# Designing a minibinder against a RelE/StbE family toxin

The target is a type II toxin-antitoxin system mRNA interferase toxin of the RelE/StbE family, from Planctomycetia.

Target sequence: MAKLPNSFRSRNRTTKDFRDLFARLPRRIQELTRSACVLFDADPDHPSLRHHKLDDLKKASHLPDSFSVSITMQYRAIYFVDNNGINVWYWIGTHADCDTFTGKK

Starting minibinder sequence: MTKEEKKKLAKKFFKKYKKEAFSKNVPAYMKFAKYIVKNLLEYLSENDVIELYKDAYFFRILYFDDMTEEQKKEIDDLIDKIAEKLK

A model of the two together, with the target as the first chain:
Amino acid sequence: MAKLPNSFRSRNRTTKDFRDLFARLPRRIQELTRSACVLFDADPDHPSLRHHKLDDLKKASHLPDSFSVSITMQYRAIYFVDNNGINVWYWIGTHADCDTFTGKK
Amino acid sequence: MTKEEKKKLAKKFFKKYKKEAFSKNVPAYMKFAKYIVKNLLEYLSENDVIELYKDAYFFRILYFDDMTEEQKKEIDDLIDKIAEKLK
């Protein structure tokens, strides 16, 4: 099948900063991040992901053309799309920290 | 070993493997995953095989840029073999 796992795993990458943030998460959240990643690949529009593009506010620390995905009600992950169409995951943390990172607070 | 004894061994080894599923230790993860896929895959429950697939998929995404070209080929081969078992 042409839409097999090989094509989806070539479209996502993580940064070192993401991996450092991920490593500090509780094990429960790490497992839920894996589940959210699989869900995102299968259905990025699933309501539980609350998937949306981030506004480019002046005080925001996130990159242009970034998107947010919910891991849980309390945790979010952020990616941007590079010039080759690869999703580059560069931030993960609590919802409260996400509001600060994105300039909403 | 009987089939049931092999299933018990597979379950015990899978628990040790899960310790490495979120670690940064690429060689250790690859060692455990390769052993499971070669020797124990047929004795794991369907749920454990699904978990193995999700683990390998996510591990690849996390650490791809830290992998050697040989490790990149190996993880992709493992993912393909696990996916084939799930058909």
């Amino acid at each position: 099948m042409a839409k097999l796992p090989n094509s989806f795993r070539s479209r996502n990458r993580t940064t070192k900063d993401f991996r450092d943030l991920f490593a500090r998460l509780p094990r429960r959240i790490q497992e839920l991040t894996r589940s959210a990643c699989v869900l995102f690949d299968a259905d990025p529009d699933h309501p539980s992901l609350r998937h949306h593009k981030l506004d480019d506010l002046k005080k925001a620390s996130h990159l242009p053309d970034s998107f947010s995905v919910s891991i849980t009600m309390q945790y979010r992950a952020i990616y941007f799309v590079d010039n080759n169409g690869i999703n580059v995951w560069y931030w993960i943390g609590t919802h409260a920290d996400c509001d600060t990172f994105t300039g909403k607070k | 070993m009987t089939k049931e004894e092999k299933k018990k061994l597979a379950k015990k080894f899978f628990k040790k493997y899960k310790k490495e599923a979120f670690s940064k230790n690429v060689p250790a993860y690859m060692k455990f995953a390769k052993y499971i896929v070669k020797n124990l895959l047929e004795y794991l429950s369907e749920n454990d095989v699904i978990e193995l697939y999700k683990d390998a998929y996510f591990f690849r995404i996390l650490y791809f840029d830290d992998m050697t070209e040989e490790q990149k080929k190996e993880i992709d081969d493992l993912i393909d073999k696990i996916a084939e078992k799930l058909k």

All structures and binding effects described here are computed, not measured.

## Around target R34

The first design puts K18R, E51R and D55E on the binder, and predicted binding falls relative to the incumbent, which is the starting sequence. Binder E51 and D55, in helix 3, originally form salt bridges with target R34, while K18, in helix 1, holds a positive charge near it. The variant cannot be placed reliably on the target. Turning an acidic partner of R34 into an arginine plausibly causes repulsion, though the three substitutions are not separated.

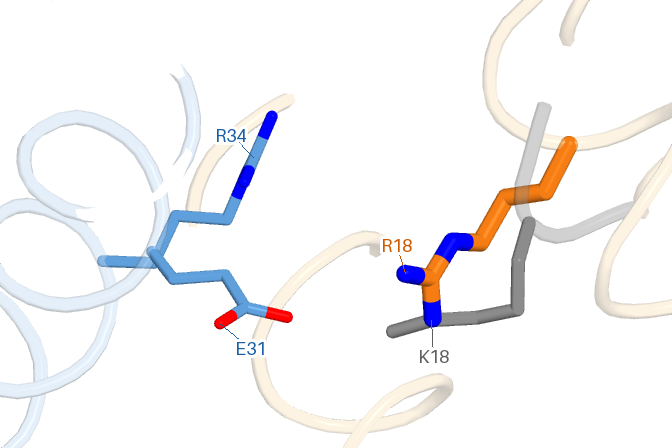
Binder K18R near target E31 and R34, with the old side chain gray, the new one orange and target residues blue. In every panel, a dashed line is a polar contact in that particular model; the text goes by what most predictions agree on, which may be fewer bonds.

For the F22T variant, the predicted result is a large loss against the incumbent. Binder F22 reaches from a loop to lie against target F22, R27, Q30, E31 and R34. With threonine, the binding geometry becomes uncertain. A small polar side chain probably cannot cover the surface that the ring does.

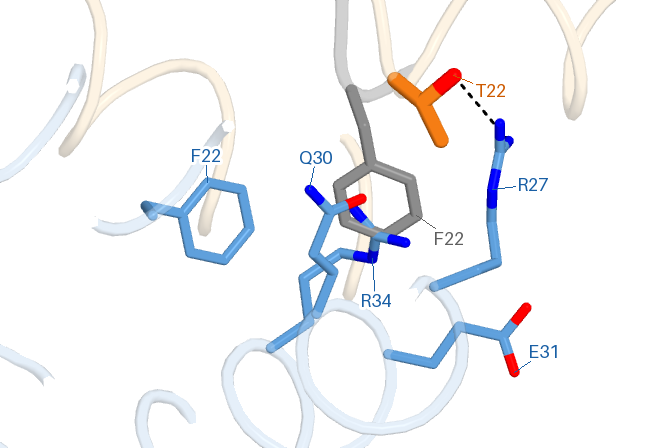
Binder F22T with target F22, R27, Q30, E31 and R34.

With K54Y, F58Q and R60Q, all in helix 3, modelled binding is greatly weakened. In the incumbent, K54 rests against target R34 and V38, F58 contacts target F22, T33, R34 and C37, and R60 hydrogen-bonds to the backbone of target R9. No dependable pose emerges for the variant. Placing polar glutamine in a largely nonpolar site at 58 is one possible cause.

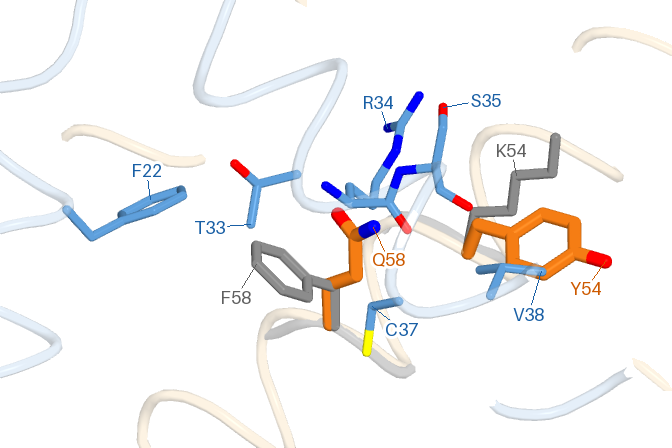
Binder K54Y and F58Q, overlaid on the earlier pose, with target F22, T33, R34, S35, C37 and V38.

The binder bearing F22T, E51D and D55E is predicted to underperform the incumbent. Both acids keep their charge but change their reach toward target R34, and the loop again loses its ring. The pose is unresolved, so contacts cannot explain why the decline is milder than with F22T alone.

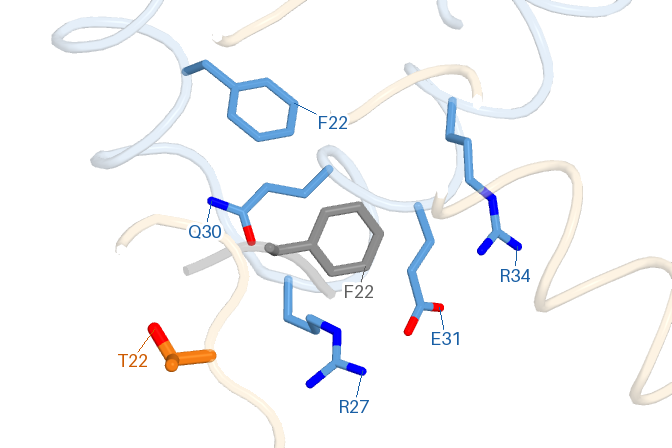
Binder F22T, overlaid on the earlier pose, with target F22, R27, Q30, E31 and R34.

## The target's N-terminal end

I50Y sends predicted binding sharply up. The isoleucine, in binder helix 3, makes no consistent contact with the target, whereas tyrosine reaches target A2 and L4. The longer, flat side chain seems to extend the interface onto the N-terminal loop. This design becomes the incumbent.

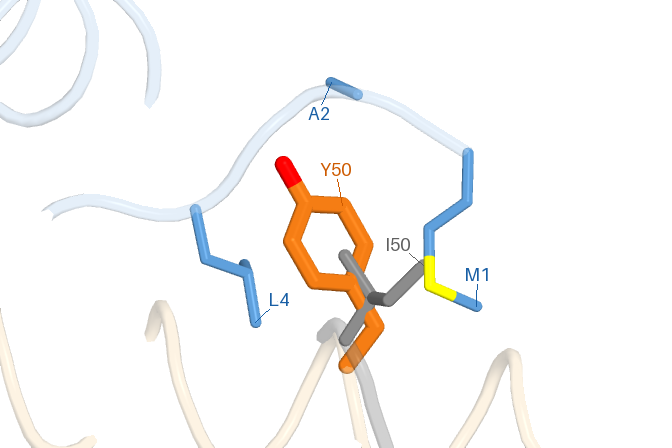
Binder I50Y with target M1, A2 and L4.

For E46V, the computed result is a large loss. Binder E46, also in helix 3, only grazes target M1, and valine has no lasting partner. Elsewhere, binder Y57 leaves target P5 while L62 picks up target R19. These small shifts hardly explain the drop, although valine's poorer fit to a helix could contribute.

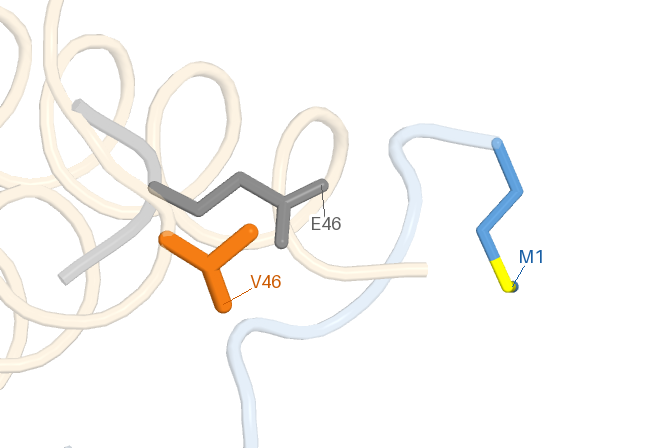
Binder E46V with target M1.

## Helix 3 and the neighboring loop

With F58M, predicted binding is much weaker than the incumbent's. Methionine meets the same target residues as phenylalanine: F22, T33, R34 and C37. Some contacts form elsewhere, but binder Y50 loses target L4, binder F22 loses target F22, and K18 loses its backbone hydrogen bond to target R27. The flexible side chain may alter how the whole binder sits.

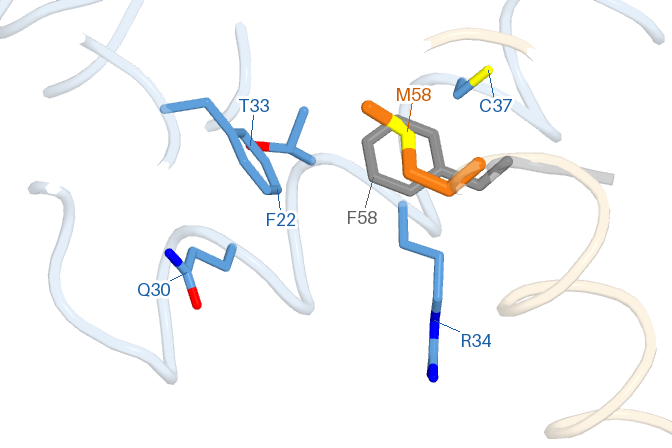
Binder F58M with target F22, Q30, T33, R34 and C37.

The binder bearing F22K, E51L and Y57F is expected to fall far short of the incumbent, and its placement is uncertain. The substitutions remove the loop's ring, an acid paired with target R34, and the hydroxyl through which Y57, lying against target P5 and S10, can hydrogen-bond to target D41. Any of these might matter.

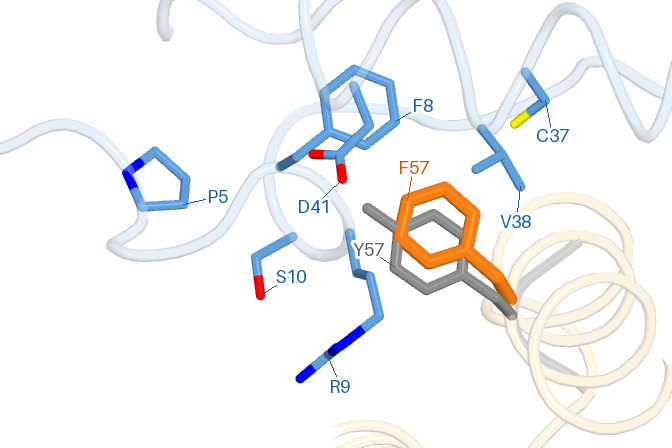
Binder Y57F with target P5, F8, R9, S10, C37, V38 and D41.

K24D, Y53F and F58M together raise predicted binding. Loop position 24 has no stable target contact before or after. F53 keeps the tyrosine's contacts with target L4 and P5 and adds F8 and V38, a nonpolar patch that should suit a ring without a hydroxyl. M58 retains target F22, R34 and C37 but not T33. Binder Y57 gains target F8 and C37, while E51 loses its salt bridge to target R34.

Since F58M alone is strongly unfavorable, its companions apparently compensate for it or change its effect. All three carry forward in the new incumbent.

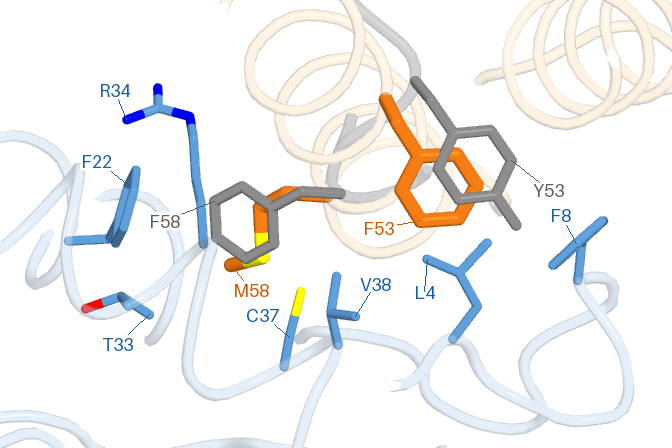
Binder F58M and Y53F with target L4, F8, F22, T33, R34, C37 and V38.

For F64Y, the prediction is near parity. Either ring at this helix 3 position lies against target R13, and binder D65 gains a salt bridge to that arginine without evident benefit. The incumbent keeps F64.

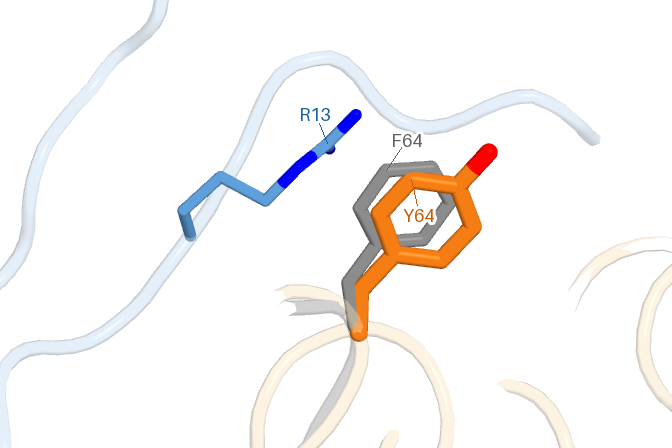
Binder F64Y with target R13.

## Across the helix 3 and helix 4 face

With Y57R, L62T and D76E, computed binding is greatly weakened. The incumbent's Y57 spans target P5, F8, S10, C37, V38 and D41. L62 nestles against target F18, R19 and F22, with backbone hydrogen bonds to T14 and R19, and D76, in helix 4, pairs with target R9. The variant has no trustworthy pose. Making two well-engaged side chains more polar is a likely cause.

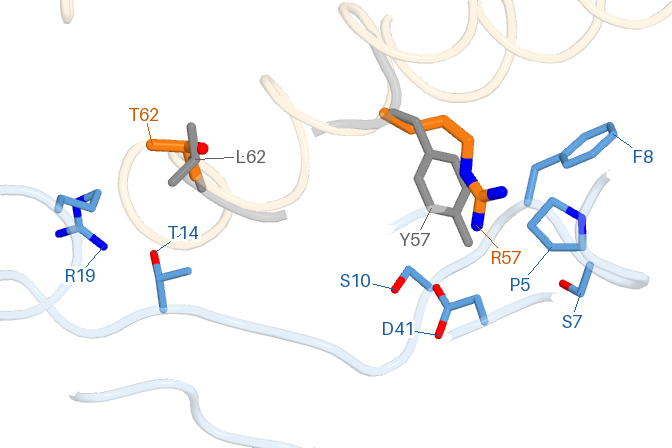
Binder Y57R and L62T, overlaid on the earlier pose, with target P5, S7, F8, S10, T14, R19 and D41.

The binder bearing F22N, F53W and R60E is predicted to underperform the incumbent by a wide margin. N22 trades contact with target R27 for hydrogen bonds to target Q30 and R34. W53 keeps target V38 but loses L4, P5 and F8, perhaps because it is too bulky. E60 gives up the arginine's contact with target R9 and hydrogen bond to the S10 backbone. Although it removes a like charge near target R13, it finds no steady partner, so matching charges on paper is not enough.

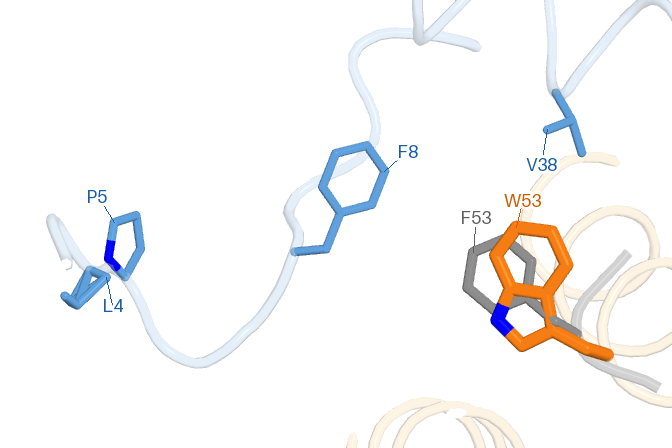
Binder F53W with target L4, P5, F8 and V38.

Y50R, Y57V and I79F send predicted binding far down and leave the pose undetermined. In the incumbent, Y50 covers target M1, A2 and L4, and I79, in helix 4, meets target F8. Valine is probably too short to replace Y57's broad contact, though the other substitutions may share responsibility.

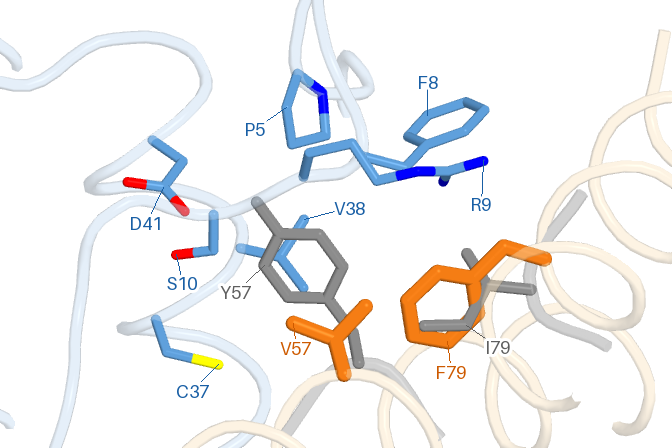
Binder Y57V and I79F, overlaid on the earlier pose, with target P5, F8, R9, S10, C37, V38 and D41.

For F22W, D55E and Y57E, the modelled result is a large loss, with no clear binding geometry. The ring beside target R27 grows, and the acid paired with target R34, already near target E31, lengthens. Glutamate at 57 would put a negative charge by target D41 and nonpolar V38, a plausible mismatch.

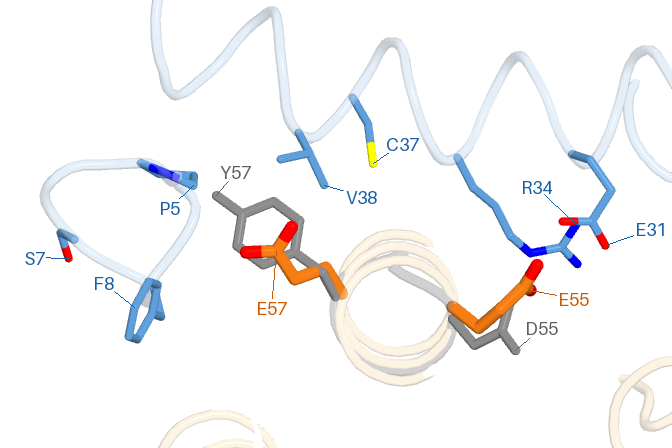
Binder Y57E and D55E, overlaid on the earlier pose, with target P5, S7, F8, E31, R34, C37 and V38.

## The margins of the interface

With F13E and E20L in helix 1 and F59H in helix 3, predicted binding improves. None of these positions consistently touches the target before or after. Binder K18 regains its backbone hydrogen bond to target R27 and F22 regains target E31, while K54, Y57 and L62 shed contacts with target S35, C37 and R19, respectively. The contacts do not clearly explain the gain, which may reflect a change in the binder's own packing. This design becomes the incumbent.

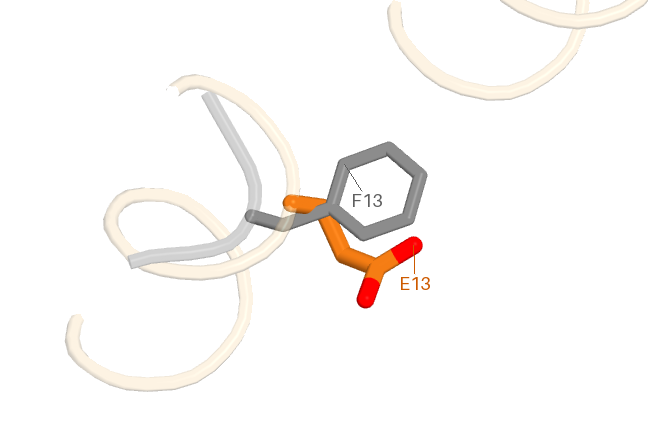
Binder F13E, with no target residue close enough to draw.

The binder bearing Y50H is predicted to perform like the incumbent, which stays in place. Tyrosine contacts target M1 and L4, whereas histidine only brushes M1, and binder D66 loses its salt bridge to target R19. Contact with L4 therefore cannot be the whole story at position 50, where another flat ring seems to serve in this background.

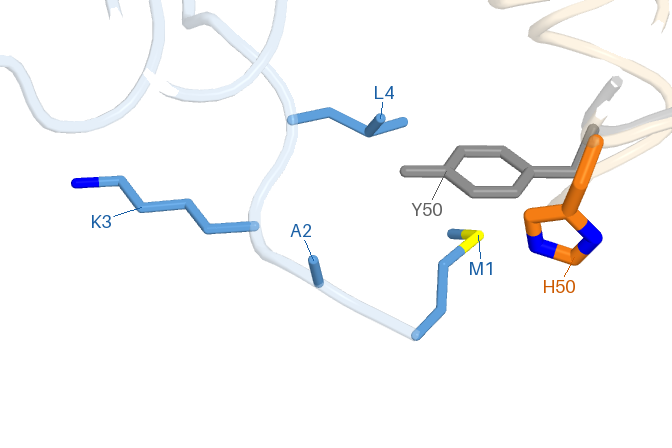
Binder Y50H with target M1, A2, K3 and L4.

## What this target wants

The best design overall carries F13E, E20L, K24D, I50Y, Y53F, F58M and F59H. It is predicted to bind far better than the starting design, with a confidently modelled interface.

Final sequence: MTKEEKKKLAKKEFKKYKKLAFSDNVPAYMKFAKYIVKNLLEYLSENDVYELFKDAYMHRILYFDDMTEEQKKEIDDLIDKIAEKLK

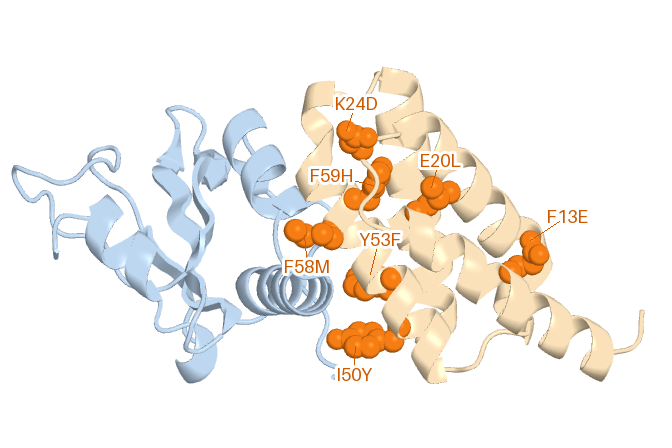
The final complex, with the target pale blue, the binder pale orange and side chains that differ from the start as orange spheres.

The predictions favor an interface carried by binder helix 3, supported by the F22 loop and helix 4. They favor phenylalanine at 22 against the target's R27 to R34 stretch, and tyrosine or histidine at 50 by its N-terminus. Position 64 accepts phenylalanine or tyrosine beside target R13.

With less certainty, since the evidence comes from combined substitutions, they favor phenylalanine at 53 against target L4, P5 and F8, tyrosine at 57 reaching target D41, arginine at 60 along target R9, and leucine at 62 against target F18 and F22. Position 58 appears to need a nonpolar side chain, with methionine favored only alongside K24D and Y53F.

The best model also pairs binder acids with target arginines: E51 and D55 with R34, D66 with R19, and D76 and D80 with R9. The predictions argue against threonine at 22 and valine at 46 and, more tentatively, against tryptophan at 53, replacing Y57, or reversing the charge at 51 or 60.